The target was the hydrogenase maturation factor HypA from Nitrospira.

Target sequence: MHEVHLMGQVVKAVSQALREANGAKPSVVRLKVSALSHLLDHDPSQLQTAFDVASHGTAAAGAALDIVTVPVEGTCRRCGVKSQVRQIDAACEACGSHDLDIVPGPEVVVHDVTVTE

Starting minibinder sequence: NNSSKKKGTIYIFMAIKGGKPYYIMLVFRKDEDGEIEKITYTAEPKNEEEKKILEFLLKEMEEALQ

Predicted complex (target, then binder):
């Protein structure tokens, strides 16, 4: 259900953007997804299916998803060094502490849609 | 009639957290000349969390539009 609801939001954004582009045909929708998101527990084909279902009958229908996984920034509470965090149990690269403050950020960014005219 | 289909990129920059969008910025690219037609929607941040998400999106936008 999380992926279906999220894809509804993606489709809404993509459809709005396509209406602003005078009916351009969508090809690829690029999503940047946090490495810590449970959305990534799904296979890419499951995410594509959720998008296909959500987008049926909309301007966004027919687009392929391009899922780009992005690390999040963490700040070590022990030594203050910032590092890239790719999993929940990551350690500070400088001192080895597991006590990291994860910098707040979005779970998903709907980044762009490529189109053909 | 002999030209390739034109392709372009429509930049959106919408953040989703907890199933909700925070704000939308739309940037259009019309053709091969790189001409950009921009339509921008931005919600004002109401707290420190929203400010940080806005900062994240602005960085994403800067990187993409260079």
């Amino acid at each position: 259900m999380h992926e279906v609801h999220l894809m509804g939001q993606v489709v809404k954004a993509v459809s709005q953007a396509l209406r602003e582009a005078n009916g351009a045909k969508p090809s690829v929708v690029r999503l940047k997804v946090s490495a810590l998101s449970h959305l990534l527990d799904h296979d890419p084909s499951q995410l594509q299916t959720a998008f296909d279902v959500a987008s049926h009958g909309t301007a966004a229908a027919g687009a392929a998803l391009d899922i780009v996984t992005v690390p999040v920034e963490g700040t070590c509470r022990r030594c203050g060094v910032k590092s890239q965090v790719r999993q929940i149990d990551a350690a500070c690269e400088a001192c080895g502490s597991h006590d990291l403050d994860i910098v707040p950020g979005p779970e998903v960014v709907v980044h762009d849609v490529t189109v053909t005219e | 009639n002999n030209s390739s289909k034109k392709k372009g990129t429509i930049y959106i920059f919408m953040a989703i957290k907890g199933g909700k969008p925070y704000y939308i910025m739309l940037v259009f690219r019309k053709d091969e000349d790189g001409e950009i037609e921009k339509i921008t929607y931005t919600a004002e941040p109401k707290n420190e969390e929203e400010k940080k998400i806005l900062e994240f999106l602005l960085k994403e936008m800067e990187e993409a539009l260079q």

All structures and binding effects described here were computed, and none was measured in an experiment.

The first design paired K6->R with K17->Y and was predicted to leave binding essentially unchanged. In a binder loop, R6 kept the lysine's contacts with target E117 and added a salt bridge to it. On the binder's second strand, K17 had rested against target P106, whereas the broader tyrosine also covered P104 and G105. These extra contacts brought no clear benefit, so the starting sequence remained the current lead.

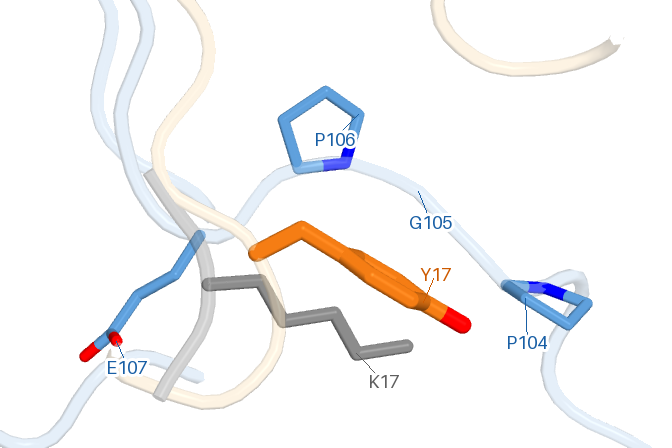
K17->Y near target P104, G105, P106 and E107, with the old side chain in gray, the new one in orange and the target's residues in blue. Throughout, dashed lines are the polar contacts of just the one model drawn; the text goes by what most predictions agree on, which may be fewer bonds.

Combining F13->I with F56->Y was predicted to diminish binding. On the binder's second strand, I13 still touched target H111 but lacked the backbone hydrogen bond that F13 had made to V110. In the binder's helix, Y56 retained target P106 but lost V109. Either loss could have loosened the hold on this target strand.

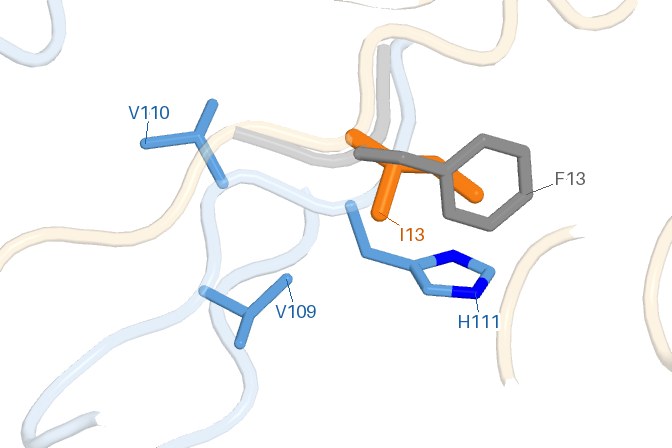
F13->I beside target V109, V110 and H111.

The mutations F28->Y and Y41->R, on the binder's third and fourth strands, were together predicted to boost binding. Neither position made lasting contact with the target before or after. Elsewhere, binder I10 gained packing against target L18, while binder K6 stopped packing against target E117. The contacts did not readily explain the gain, which may have come indirectly through the binder's fold. Both mutations were carried forward in the current lead.

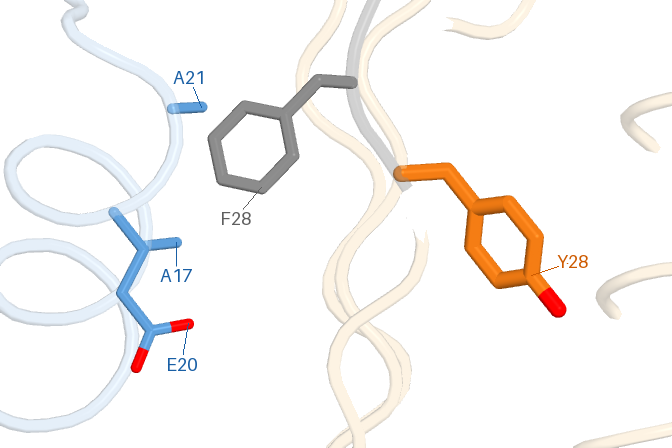
F28->Y shown with target A17, E20 and A21.

With I39->L, predicted binding stayed about the same. The isoleucine, on the binder's fourth strand, had no persistent target contact, and leucine only grazed target E20. Exchanging similar side chains at the edge of the interface probably mattered little, and the mutation was not kept.

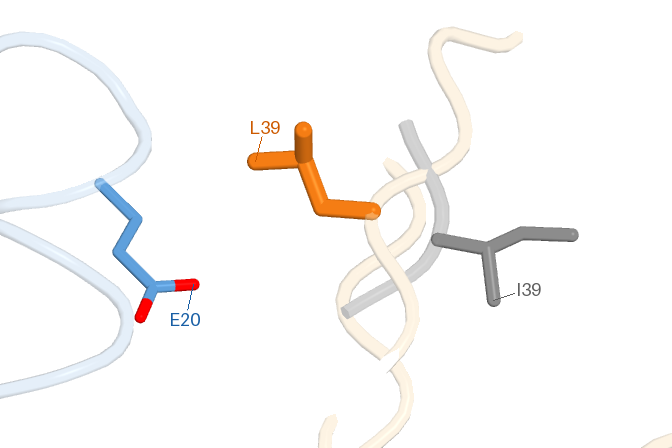
I39->L near target E20.

A design carrying T40->S and L57->R was predicted to diminish binding sharply. Serine gave up the faint contact between binder T40, on the fourth strand, and target E20. In the binder's helix, R57 lay against target V109 as leucine had, while neighbouring binder F56 lost target P106. Placing a charge against a nonpolar valine was a plausible cause, although the arginine was not tried alone.

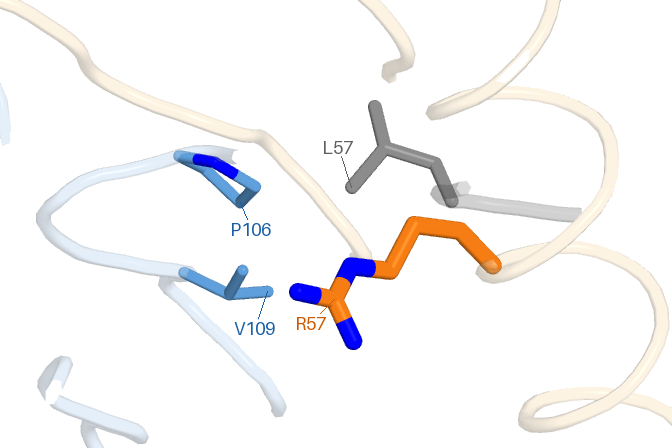
L57->R with target P106 and V109.

Next, K17->Y was paired with K30->R, a combination predicted to boost binding. Binder Y17 covered target G105 as well as the P106 that lysine had touched, while position 30, on the third strand, stayed out of steady contact. Binder I16 also gained packing against target V108, and the backbone of binder G19 formed hydrogen bonds to target Q9 and E107. Since K17->Y had earlier been part of a neutral pair, neither mutation could be credited alone. Both joined the current lead.

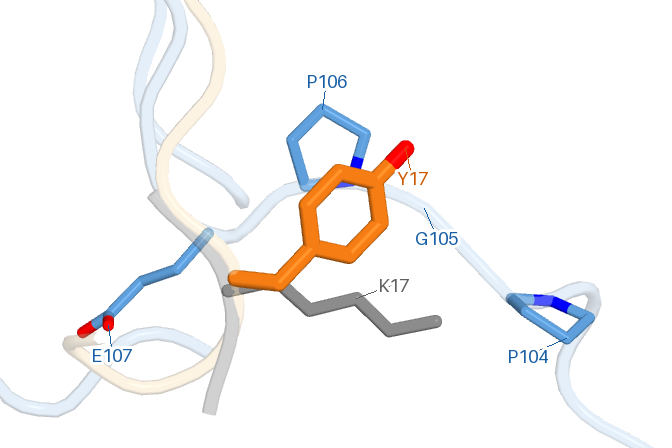
K17->Y alongside target P104, G105, P106 and E107.

Introducing K7->L and A64->T was predicted to diminish binding. Binder loop residue K7 had touched target T116, and leucine extended this to V115 and E117, with a backbone hydrogen bond to V115. In the binder's helix, T64 hydrogen-bonded to target H111, which alanine had only brushed. However, binder G19, Y23 and M25 lost contacts with target E107, K12 and A13, respectively. The local gains may have cost a better fit elsewhere.

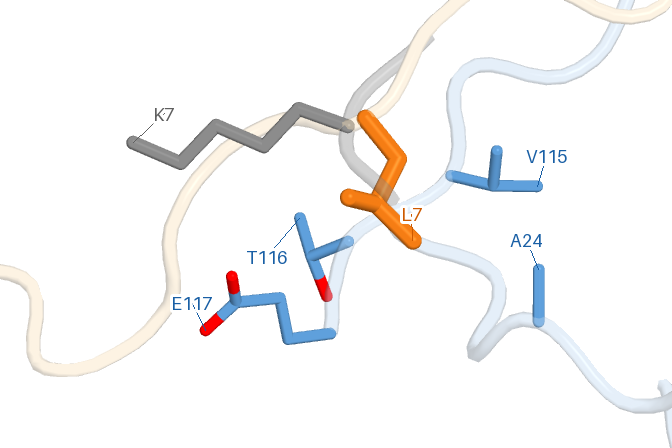
K7->L among target A24, V115, T116 and E117.

The single mutation G19->Y was predicted to diminish binding. The tyrosine reached target H2, but this binder loop lost its backbone hydrogen bonds to target Q9 and E107. Glycine permits backbone shapes that other residues disfavor, and the loop may have needed that freedom to make those bonds.

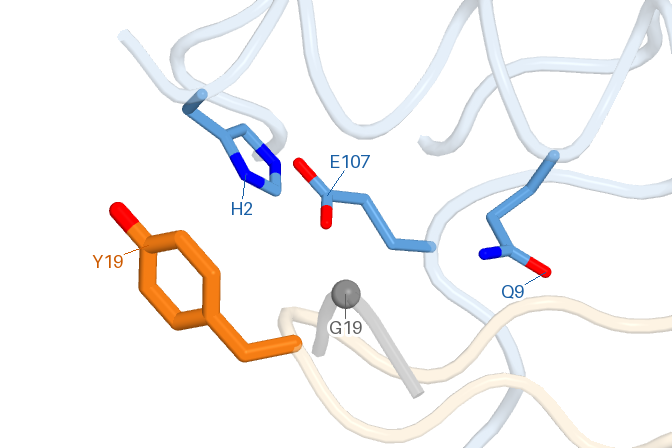
G19->Y with target H2, Q9 and E107.

On the binder's first strand, Y11->K was predicted to diminish binding greatly. The tyrosine had lain against target H111 and D112, whereas lysine scarcely reached either. Although lysine could in principle pair with the aspartate, no salt bridge appeared, suggesting that this patch was better served by the broad face of a ring.

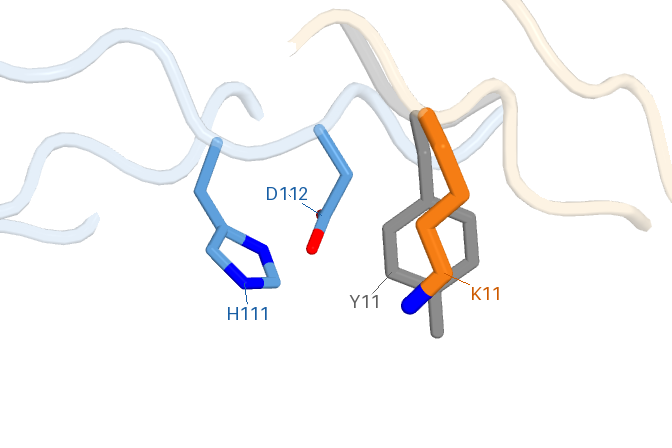
Y11->K beside target H111 and D112.

Together, P21->G and F56->M were predicted to diminish binding. Glycine removed the contact between binder loop residue P21 and target Q9, and probably made the loop more flexible. Binder M56 kept target P106 but lost V109, just as Y56 had. That repetition suggested that phenylalanine best spanned the two residues, though both replacements came with a second mutation.

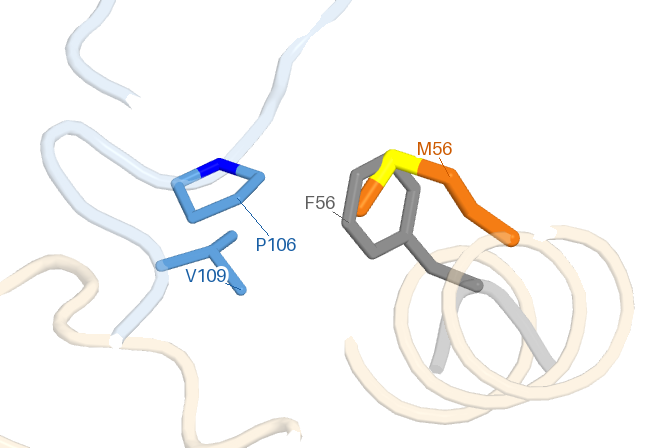
F56->M near target P106 and V109.

The design with I10->F and I39->F was predicted to diminish binding. On the binder's first strand, I10 had fitted between A17, L18 and A21 of the target helix and V113 and V115 of the target strand. Phenylalanine kept most of these contacts but traded L18 for E20, perhaps because the rigid ring could not settle as deeply. Binder position 39 still made no steady contact, but an indirect effect there could not be excluded.

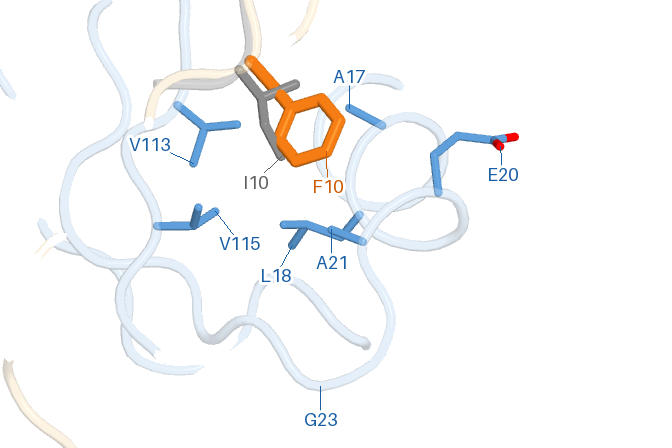
I10->F amid target A17, L18, E20, A21, G23, V113 and V115.

By itself, I16->H was predicted to diminish binding severely. This residue on the binder's second strand kept its backbone hydrogen bonds to target E107 and V108, but its packing shifted from V108 to L6. Nearby, binder G19 lost its bonds to target Q9 and E107. A flat, polar ring seemed a poor match for this nonpolar site and may have displaced the adjoining loop.

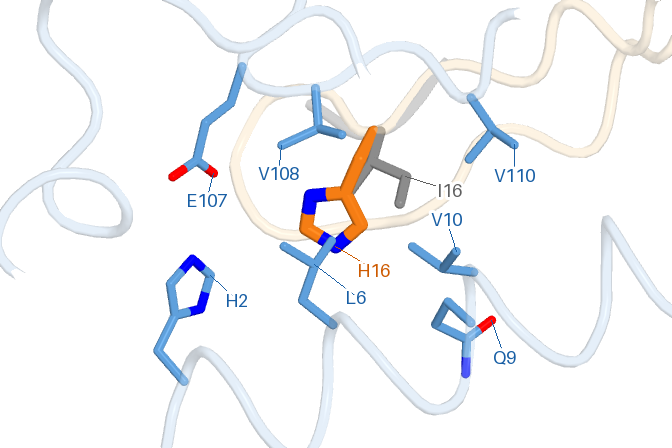
I16->H with target H2, L6, Q9, V10, E107, V108 and V110.

When Y11->L was combined with M14->Q, the pair was predicted to diminish binding substantially. Binder L11 held on to target D112 but lost H111, consistent with the earlier hint that a ring suited this position. On the binder's second strand, Q14 kept methionine's contact with target A13 and its backbone bond to V110, but no longer packed against that valine. The polar amide may have added to the penalty.

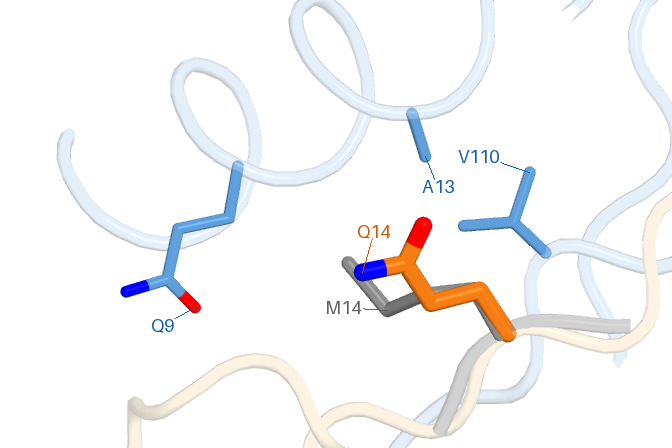
M14->Q beside target Q9, A13 and V110.

The mutation V27->I, on the binder's third strand, was predicted to boost binding. Valine had touched target A17, and isoleucine preserved that contact while also reaching E20. Its extra carbon probably filled space along the target helix without disturbing the rest of the interface, and its branched shape remained well suited to a strand. This design became the current lead.

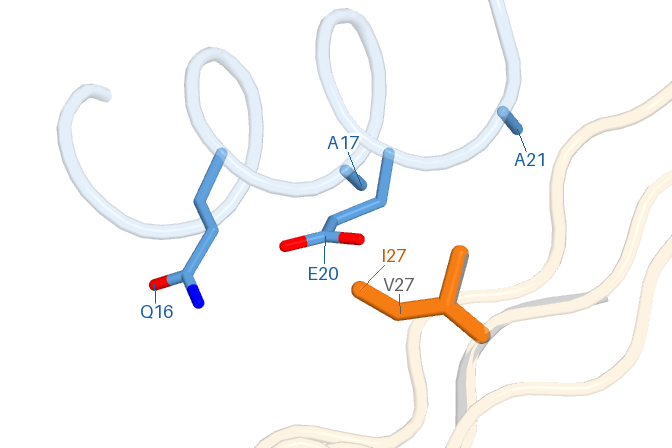
V27->I with target Q16, A17, E20 and A21.

Pairing I10->A with I12->E was predicted to diminish binding drastically. Binder I10 had bridged the target's helix and strand, and I12, just past the binder's first strand, had nestled among target V14, A17, V110, D112 and V113. The mutated binder could not be placed reliably, so its contacts were unknown. Shrinking one hydrophobic side chain and giving the other a charge probably undermined the core of the interface.

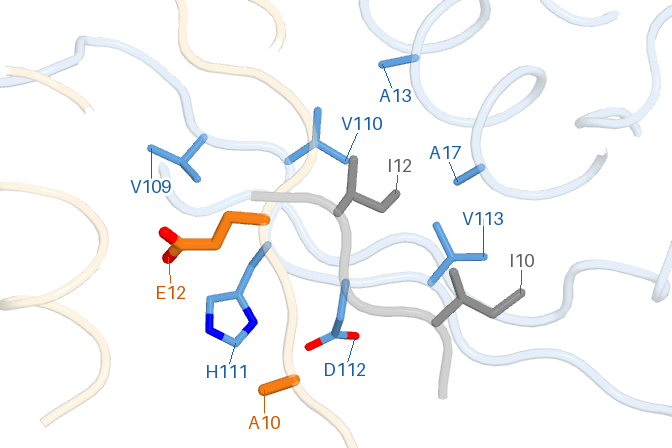
I12->E and I10->A with target A13, A17, V109, V110, H111, D112 and V113.

A design containing I10->V and I16->E was predicted to diminish binding strongly. The shorter binder V10 no longer reached target L18 or A21. Binder E16 kept its backbone bonds and its contact with target L6, but lost packing against V108 and brought a negative charge close to target E107. Poorer packing and charge repulsion may both have contributed.

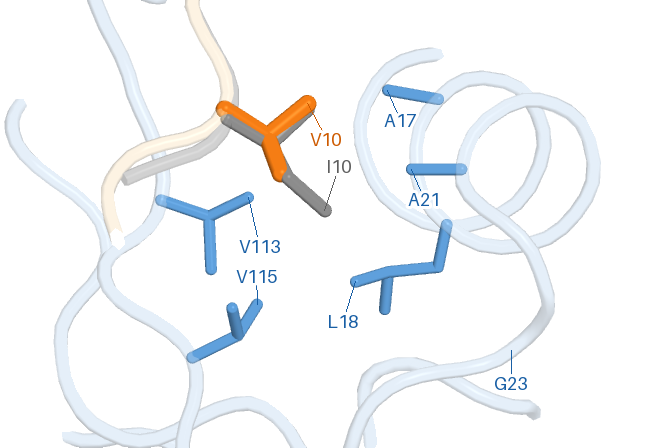
I10->V among target A17, L18, A21, G23, V113 and V115.

Made together, K5->Y and I16->V were predicted to diminish binding by a wide margin. Binder loop residue K5 had formed a salt bridge with target E117, despite sitting near the like-charged target K25, whereas tyrosine merely skimmed target N22. Binder V16 kept its backbone bonds and packing against target V108 but fell short of L6. Either the missing salt bridge or the shorter side chain could have been responsible.

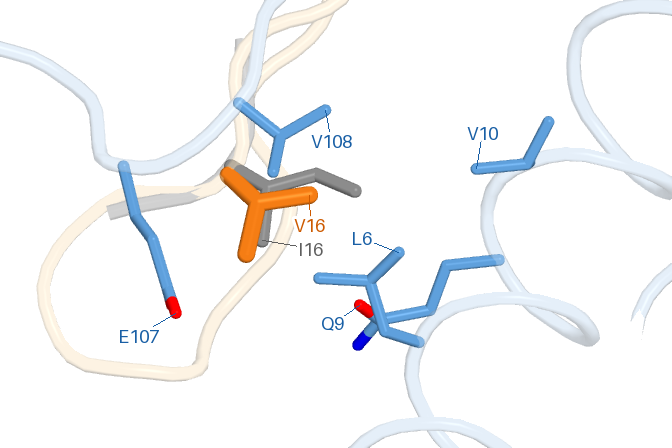
I16->V near target L6, Q9, V10, E107 and V108.

The best design overall carried K17->Y, V27->I, F28->Y, K30->R and Y41->R, which together were predicted to boost binding greatly over the start.

Final minibinder sequence: NNSSKKKGTIYIFMAIYGGKPYYIMLIYRRDEDGEIEKITRTAEPKNEEEKKILEFLLKEMEEALQ

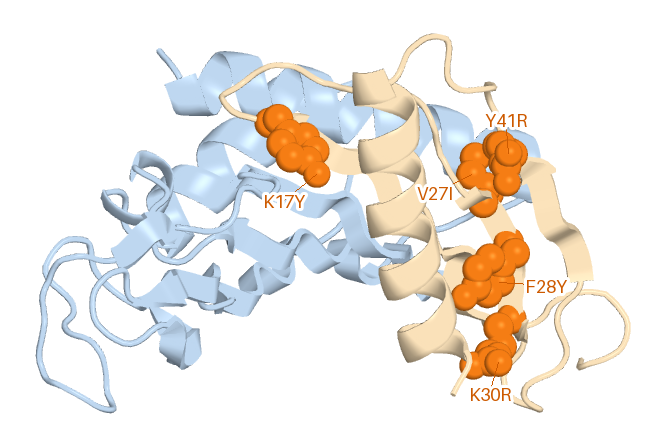
The whole final complex, with the target in pale blue, the binder in pale orange and the side chains that differ from the start as orange spheres.

The predictions favored a binder that paired its backbone with the target strand from E107 to V115, through binder G8, I10, I12, F13, M14 and I16, while filling the space between that strand and the target helix with nonpolar side chains. Isoleucine at binder positions 10, 12 and 16 and methionine at 14 did this in the best design, and isoleucine at 27 extended the packing along the helix. Aromatic residues appeared to suit the neighbouring surface, with binder Y11 and F13 against target H111, binder Y17 over target G105 and P106, and binder F56 across target P106 and V109. At the edges, the preferred design kept glycine at binder position 19 and proline at 21, along with salt bridges from binder K5 to target E117 and from binder E60 to target K32.

The predictions disfavored polar or charged residues at the hydrophobic positions, larger or smaller replacements for binder I10 and I16, loss of the ring at Y11, and bulk at G19. That evidence was most direct for binder positions 11, 16 and 19, where mutations were tried alone. They also favored preserving the existing fit, since added contacts often failed to help when others were lost in exchange.